Mutations in a minibinder against a head-tail adaptor protein

The starting design is a 64-residue minibinder with three helices, which lies against its target, a head-tail adaptor protein, mainly through helices 1 and 3. All structures and outcomes here are computed, and none is measured in an experiment.

Target sequence: MATLKQRFNSLAERLFERFESVAVTASFVEPGQLDPITGEEVAPGTDSDPISMQRPQLDQKAREAFGMATDEFLLIALVRTVPEEPVAHRTGVVVDGVRYELKAVGKDPAGATYRLRCAGGA

Starting design: NEEEEKKEIKELFKEIAELGYEAAEENGGDKKKADKIIKKYKKKPTKQSILTFRFIVMNIFFDQ

In silico complex, binder last:
């Protein structure tokens, strides 16, 4: 018998499949690595392949409940479509050619999706 | 067609609502608050608002 969390996870998968028409396409961006002593680049930055994500629209009351600033928005991604867990304040996300900072990264309580709090745009 | 899509969206909202009520009950949440939130989002079922509804239900009603 399916647990409540399993039913929510199945629902998340179904919504991504059924409503791709309102999804956004985003890529993660990792910064390059520098030698901390010499300052020389030892690894270049990388971009992920495009990932289909959801951008739920939250009214002011919901934004306040989640502690979101005016210039912030959420992206939701299926965990199984994300090859490596993004890291807040390091991994960026590009949407429509604009790079945003990840202020927070978490999973929903049932575990099927990441919650990505994005800010900036410069 | 549009009418079939609207029916499907409404059925999915109902399913999310049912899961939301079950989550609120299982996690000892405020049932009056949960009912108010669920009723708010069910009033305007669209492709975009269903994304918000699922997010709200999952992250408010499973909140620790």
């Amino acid at each position: 018998m399916a647990t409540l969390k399993q039913r929510f996870n199945s629902l998340a998968e179904r919504l991504f499949e059924r409503f791709e028409s309102v999804a956004v396409t985003a890529s993660f961006v990792e910064p390059g690595q520098l030698d901390p002593i010499t300052g020389e680049e030892v690894a270049p930055g990388t971009d992920s392949d495009p990932i289909s994500m959801q951008r739920p629209q939250l009214d002011q009351k919901a934004r306040e409940a989640f502690g979101m600033a005016t210039d912030e928005f959420l992206l939701i991604a299926l965990v199984r479509t994300v090859p490596e867990e993004p890291v807040a304040h390091r991994t960026g996300v590009v949407v429509d050619g604009v790079r945003y900072e990840l202020k927070a990264v978490g999973k929903d309580p049932a575990g099927a999706t990441y919650r990505l709090r994005c800010a900036g745009g410069a | 067609n549009e009418e079939e899509e609207k029916k499907e969206i409404k059925e999915l909202f109902k399913e999310i609502a049912e899961l939301g009520y079950e989550a609120a009950e299982e996690n000892g949440g405020d049932k009056k608050k949960a009912d108010k939130i669920i009723k708010k989002y069910k009033k305007k079922p669209t492709k975009q608002s269903i994304l918000t509804f699922r997010f709200i239900v999952m992250n408010i009603f499973f909140d620790q």

Binder helix 1 runs along the target helix spanning L4 to F19, forming salt bridges with its R7, R14 and R18. Helix 3 lies between that target helix and a surface that includes target Q54 to L58, F66, L74 and I76. Helix 2 adds a salt bridge from K40 to target D59. Each trial mutates the baseline, the best binder design so far, and is compared with it.

1. I60K replaces a helix 3 isoleucine that rests against target F66. Predicted binding is essentially unchanged, and the baseline stays. The lysine still touches F66, probably through the hydrocarbon part of its side chain.

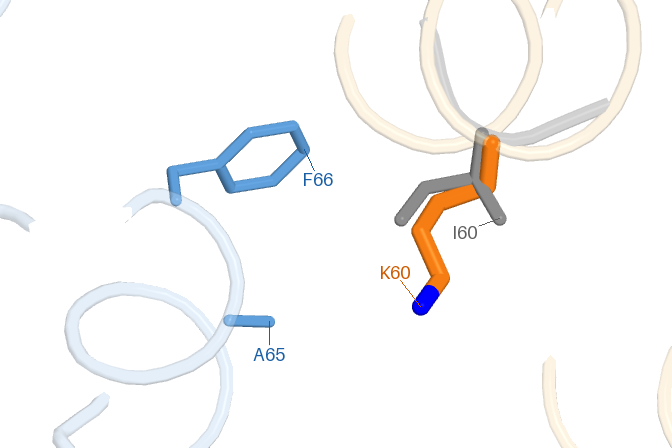
I60K beside target A65 and F66, with the old side chain gray, the new one orange and target residues blue. These views use one predicted model apiece and draw its polar contacts as dashes; the description keeps to bonds found in a majority of the models.

2. I16P changes a helix 1 residue in contact with target L11. The variant is predicted to bind far more weakly. It cannot be placed reliably on the target, plausibly because proline lacks a backbone amide hydrogen and disrupts the helix.

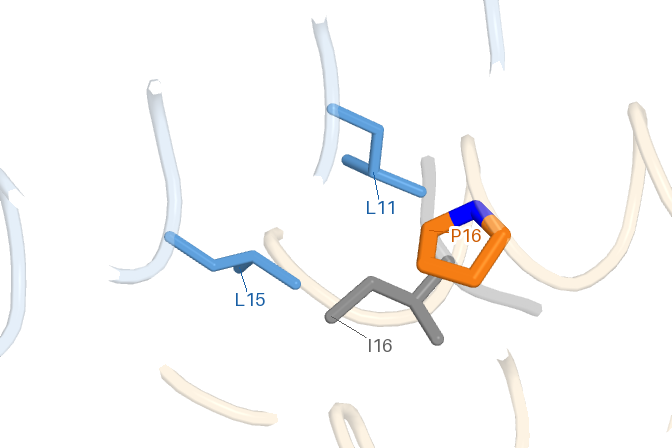
I16P with target L11 and L15.

3. R54K alters a helix 3 arginine that touches target A12 and L15 and forms a salt bridge with target D108. The mutation is expected to hurt. Lysine contacts target F8 and L15 but loses A12 and the salt bridge, suggesting that positive charge alone cannot replace arginine's size and reach.

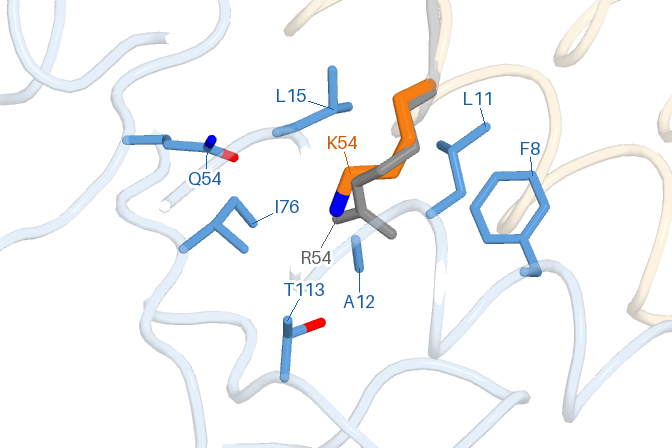
R54K among target F8, L11, A12 and L15.

4. V57L/M58Q changes helix 3 neighbors that both touch target F8, with the methionine also reaching target D108, P109 and A110. Weaker binding is predicted. Both new residues contact only F8, and binder R54 loses its salt bridge. Polar glutamine may suit this largely nonpolar patch poorly, although the leucine could also contribute.

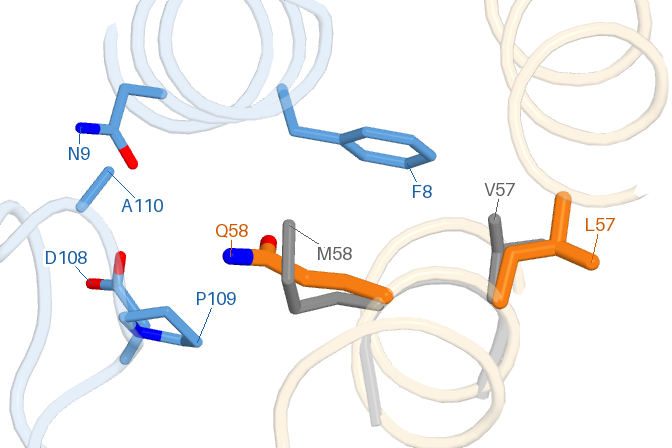
V57L/M58Q near target F8, D108, P109 and A110.

5. L12F/M58I replaces a helix 1 leucine that touches target F19, along with the methionine between target F8 and the D108 loop. This design is predicted to bind more tightly and becomes the baseline. The phenylalanine spreads over target L11, R14, L15, R18 and F19, while the isoleucine keeps F8 and D108. The ring's broader coverage is a likely cause, but neither mutation is tested alone.

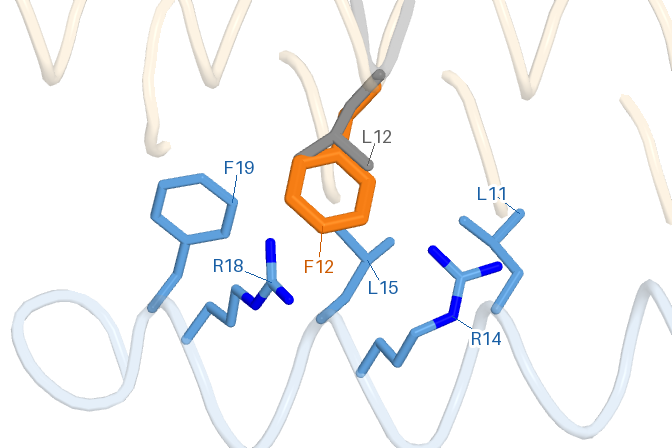
L12F with target L11, R14, L15, R18 and F19.

6. L19W/E22Q alters helix 1, where the leucine meets target R7, F8 and L11 and the glutamate pairs with R7. The combination is expected to hurt considerably. Tryptophan trades L11 for target L4, hydrogen bonding to its backbone, and glutamine replaces the salt bridge with a hydrogen bond. Added bulk, lost charge or both may be responsible.

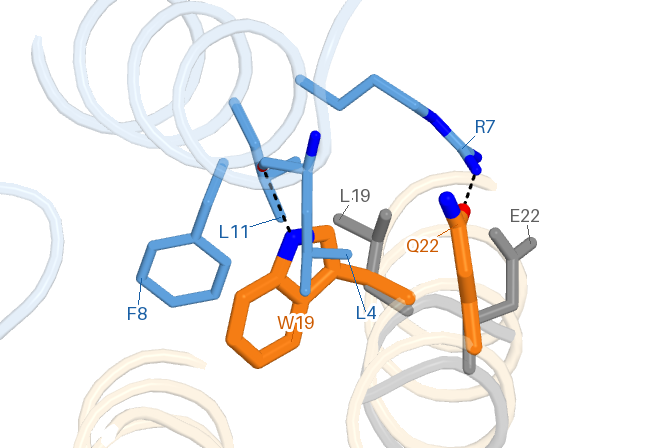
L19W/E22Q beside target L4, R7, F8 and L11.

7. E26A/Y41R changes a helix 1 glutamate lying against target L4 and a helix 2 tyrosine that grazes target D59 and A62. The variant is predicted to bind more weakly. Both new residues make only marginal contact, and the salt bridge from binder K40 to target D59 disappears. That loss or the reduced packing at L4 may explain the result.

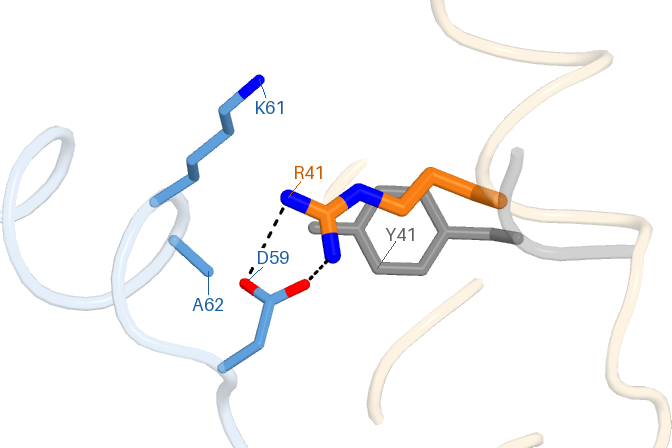
Y41R near target D59, K61 and A62.

8. V57F enlarges a helix 3 residue that sits against target F8. The change is expected to hurt. The phenylalanine finds no consistent target contact, and binder A23 also loses F8, suggesting that the ring does not fit the space valine occupies.

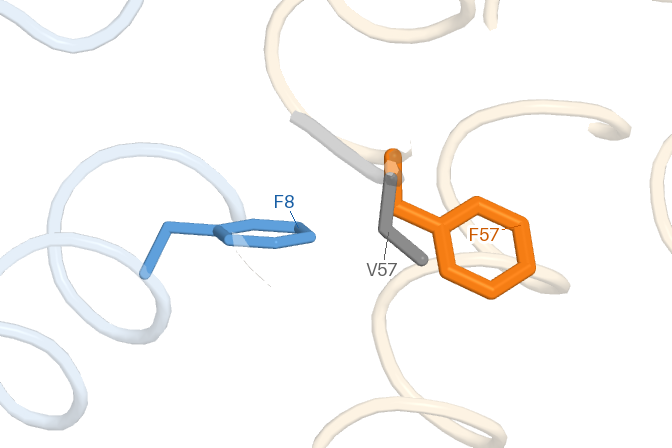
V57F and target F8.

9. L51E/F55V replaces a helix 3 leucine touching target V22, Q54 and P56, and a phenylalanine nestled among target L58, F66, L74, I76 and R115. Predicted binding is much weaker. Glutamate keeps only P56, and valine makes no stable contact. Vacating a hydrophobic pocket and placing a charge nearby are both plausible costs.

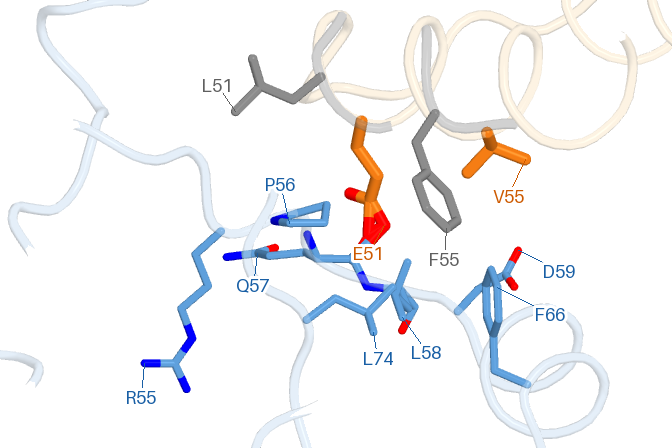
L51E/F55V with target P56, L58, F66 and L74.

10. T52I changes a helix 3 threonine that hydrogen bonds to the backbone of target Q57. The design is predicted to bind far more weakly. Isoleucine contacts target P56 and L58 but has no hydroxyl to make that bond, and binder K47 and Q48 lose their bonds to target S21 and R55. The new contacts apparently cannot replace this polar anchoring.

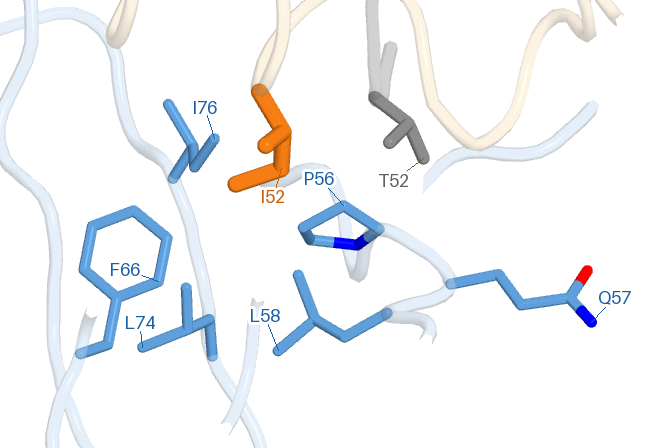
T52I beside target P56, Q57 and L58.

11. R54Y/I58V replaces the arginine that touches target L11, A12 and L15 and pairs with D108, plus the isoleucine contacting target F8 and D108. Little change in binding is expected, so the baseline stands. Tyrosine loses the salt bridge but covers target F8, L11, A12 and L15 and hydrogen bonds to the F8 backbone, which may compensate. Valine keeps the isoleucine's partners.

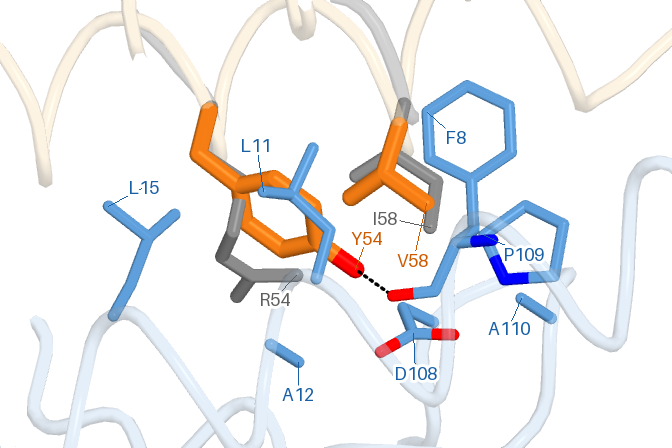
R54Y/I58V among target F8, L11, A12, L15 and D108.

12. E8R/Q48N alters a helix 1 glutamate paired with target R18 and a helix 3 glutamine that touches target Q57 and bonds to the target R55 backbone. Much weaker binding is predicted. The arginine puts positive charge beside R18, while the shorter asparagine keeps Q57 but loses the backbone bond. Repulsion and lost reach could each contribute.

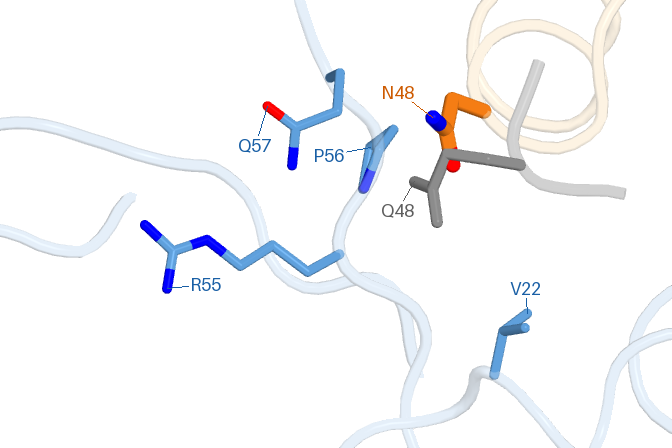
Q48N near target V22, R55, P56 and Q57.

13. E15Q/L51N changes the helix 1 salt bridge partner of target R14 and the leucine against target V22, Q54 and P56. Together they are expected to hurt. Glutamine hydrogen bonds to R14, and asparagine bonds to Q54 but loses V22 and P56. These bonds seem a poor exchange for charge pairing and nonpolar packing.

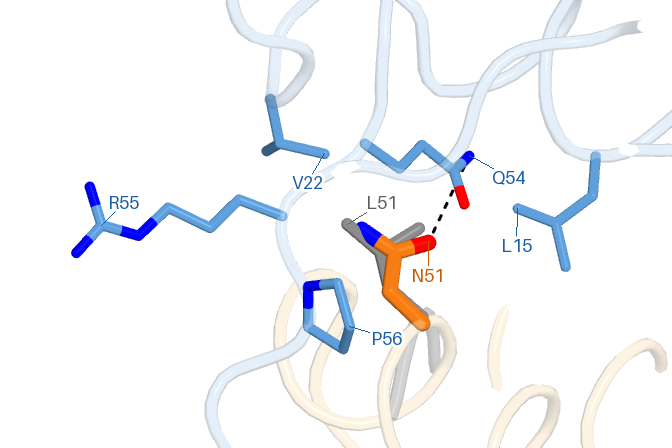
L51N with target V22, Q54 and P56.

14. F12L/L51R replaces the ring lying along the target's L11 to F19 stretch and the leucine beside target V22, Q54 and P56. The variant is predicted to bind far more weakly. No reliable arrangement emerges, so contacts cannot explain the result. Because the starting design accommodates leucine at position 12, the long, charged arginine is the likelier cause.

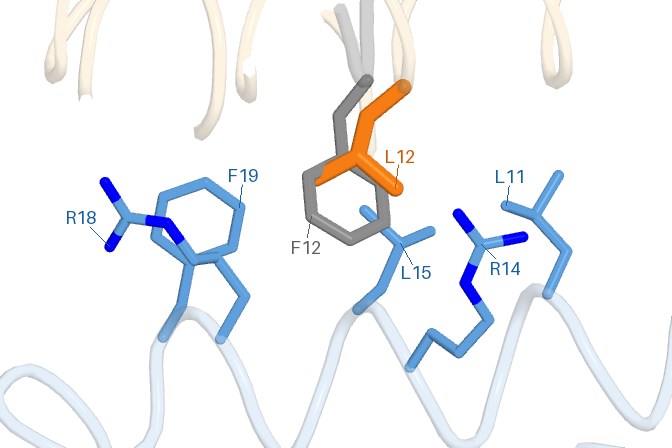
F12L with target L11, R14, L15, R18 and F19.

15. L51I swaps the same leucine, next to target V22, Q54 and P56, for its isomer. Tighter binding is predicted, and this design becomes the baseline. Isoleucine itself touches only Q54, but binder E8, E15 and T52 gain contacts with target F19, L11 and P56, respectively. Its shape may let the helices seat better, since its own contacts do not explain the gain.

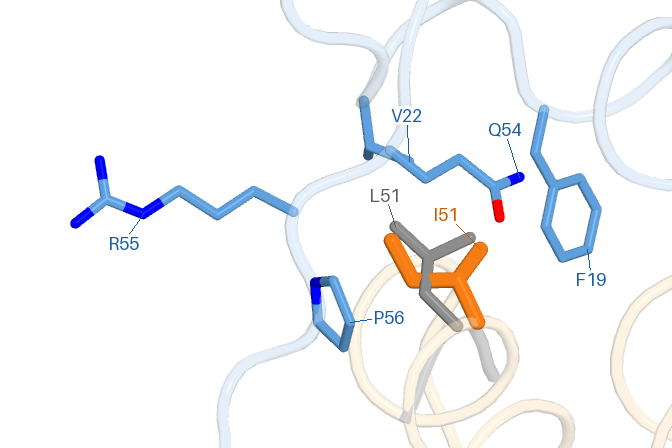
L51I near target F19, V22, Q54 and P56.

16. A23W/R54Q changes a helix 1 alanine touching target F8 and the arginine that contacts target L11, A12, L15 and D108. The pair is expected to hurt greatly. Tryptophan reaches target L4, K5, F8 and P109, while glutamine keeps only A12 and L15. Crowding by the ring, or losing the salt bridge with less packing at position 54, may outweigh the new contacts.

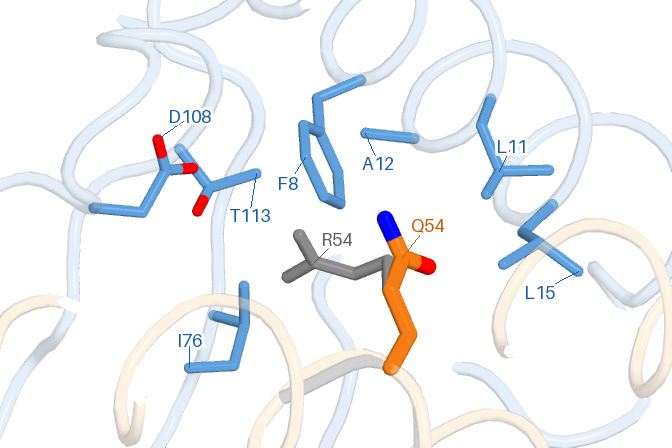
R54Q among target L11, A12, L15 and D108.

17. I56V shortens a helix 3 residue that rests on target L58 in the baseline. The design is predicted to bind more weakly. Valine only brushes L58, so isoleucine's extra carbon probably fills a useful space.

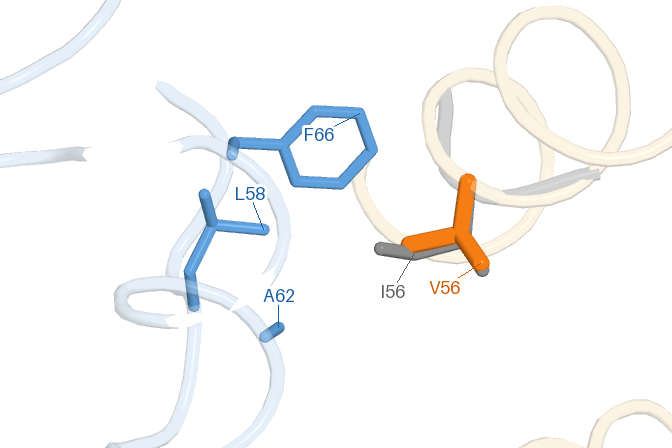
I56V beside target L58, A62 and F66.

The best design comes from trial 15 and carries L12F/L51I/M58I. It is predicted to bind far more tightly than the starting design, and its interface is modelled with confidence.

Final design: NEEEEKKEIKEFFKEIAELGYEAAEENGGDKKKADKIIKKYKKKPTKQSIITFRFIVINIFFDQ

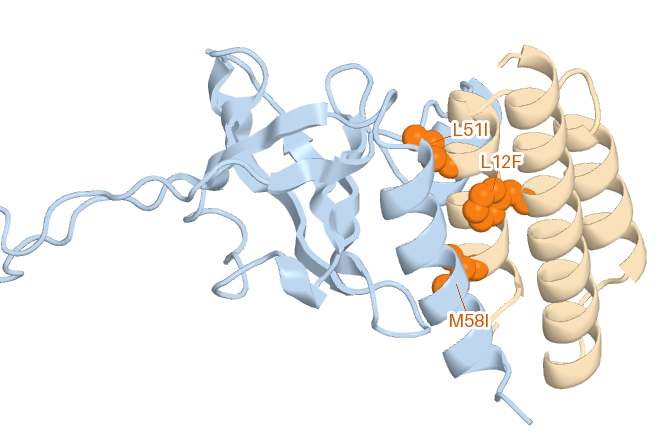
The final complex, with the target pale blue, the binder pale orange and the side chains of L12F/L51I/M58I as orange spheres.

Against this target, the predictions favor closely fitted hydrophobic residues on helices 1 and 3, bordered by specific polar contacts. On binder helix 1, they favor aromatic F12 and aliphatic I16 and L19, with glutamates at 8, 15 and 22 facing the target's arginines. On helix 3, they favor isoleucine at 51 and 56, phenylalanine at 55, a compact valine at 57 and a nonpolar residue at 58. Position 54 appears to suit a large side chain that both packs and makes a polar bond, such as arginine or tyrosine. Binder Q48 and T52 supply hydrogen bonds to the target backbone, while position 60 tolerates lysine.

The predictions disfavor proline within helix 1, polar or charged residues at 51, loss of the hydroxyl at 52, smaller residues at 55 or 56, bulky rings at 19, 23 or 57, and positive charge opposite target R18. Several of these preferences rest on paired mutations and are less certain than those from single changes.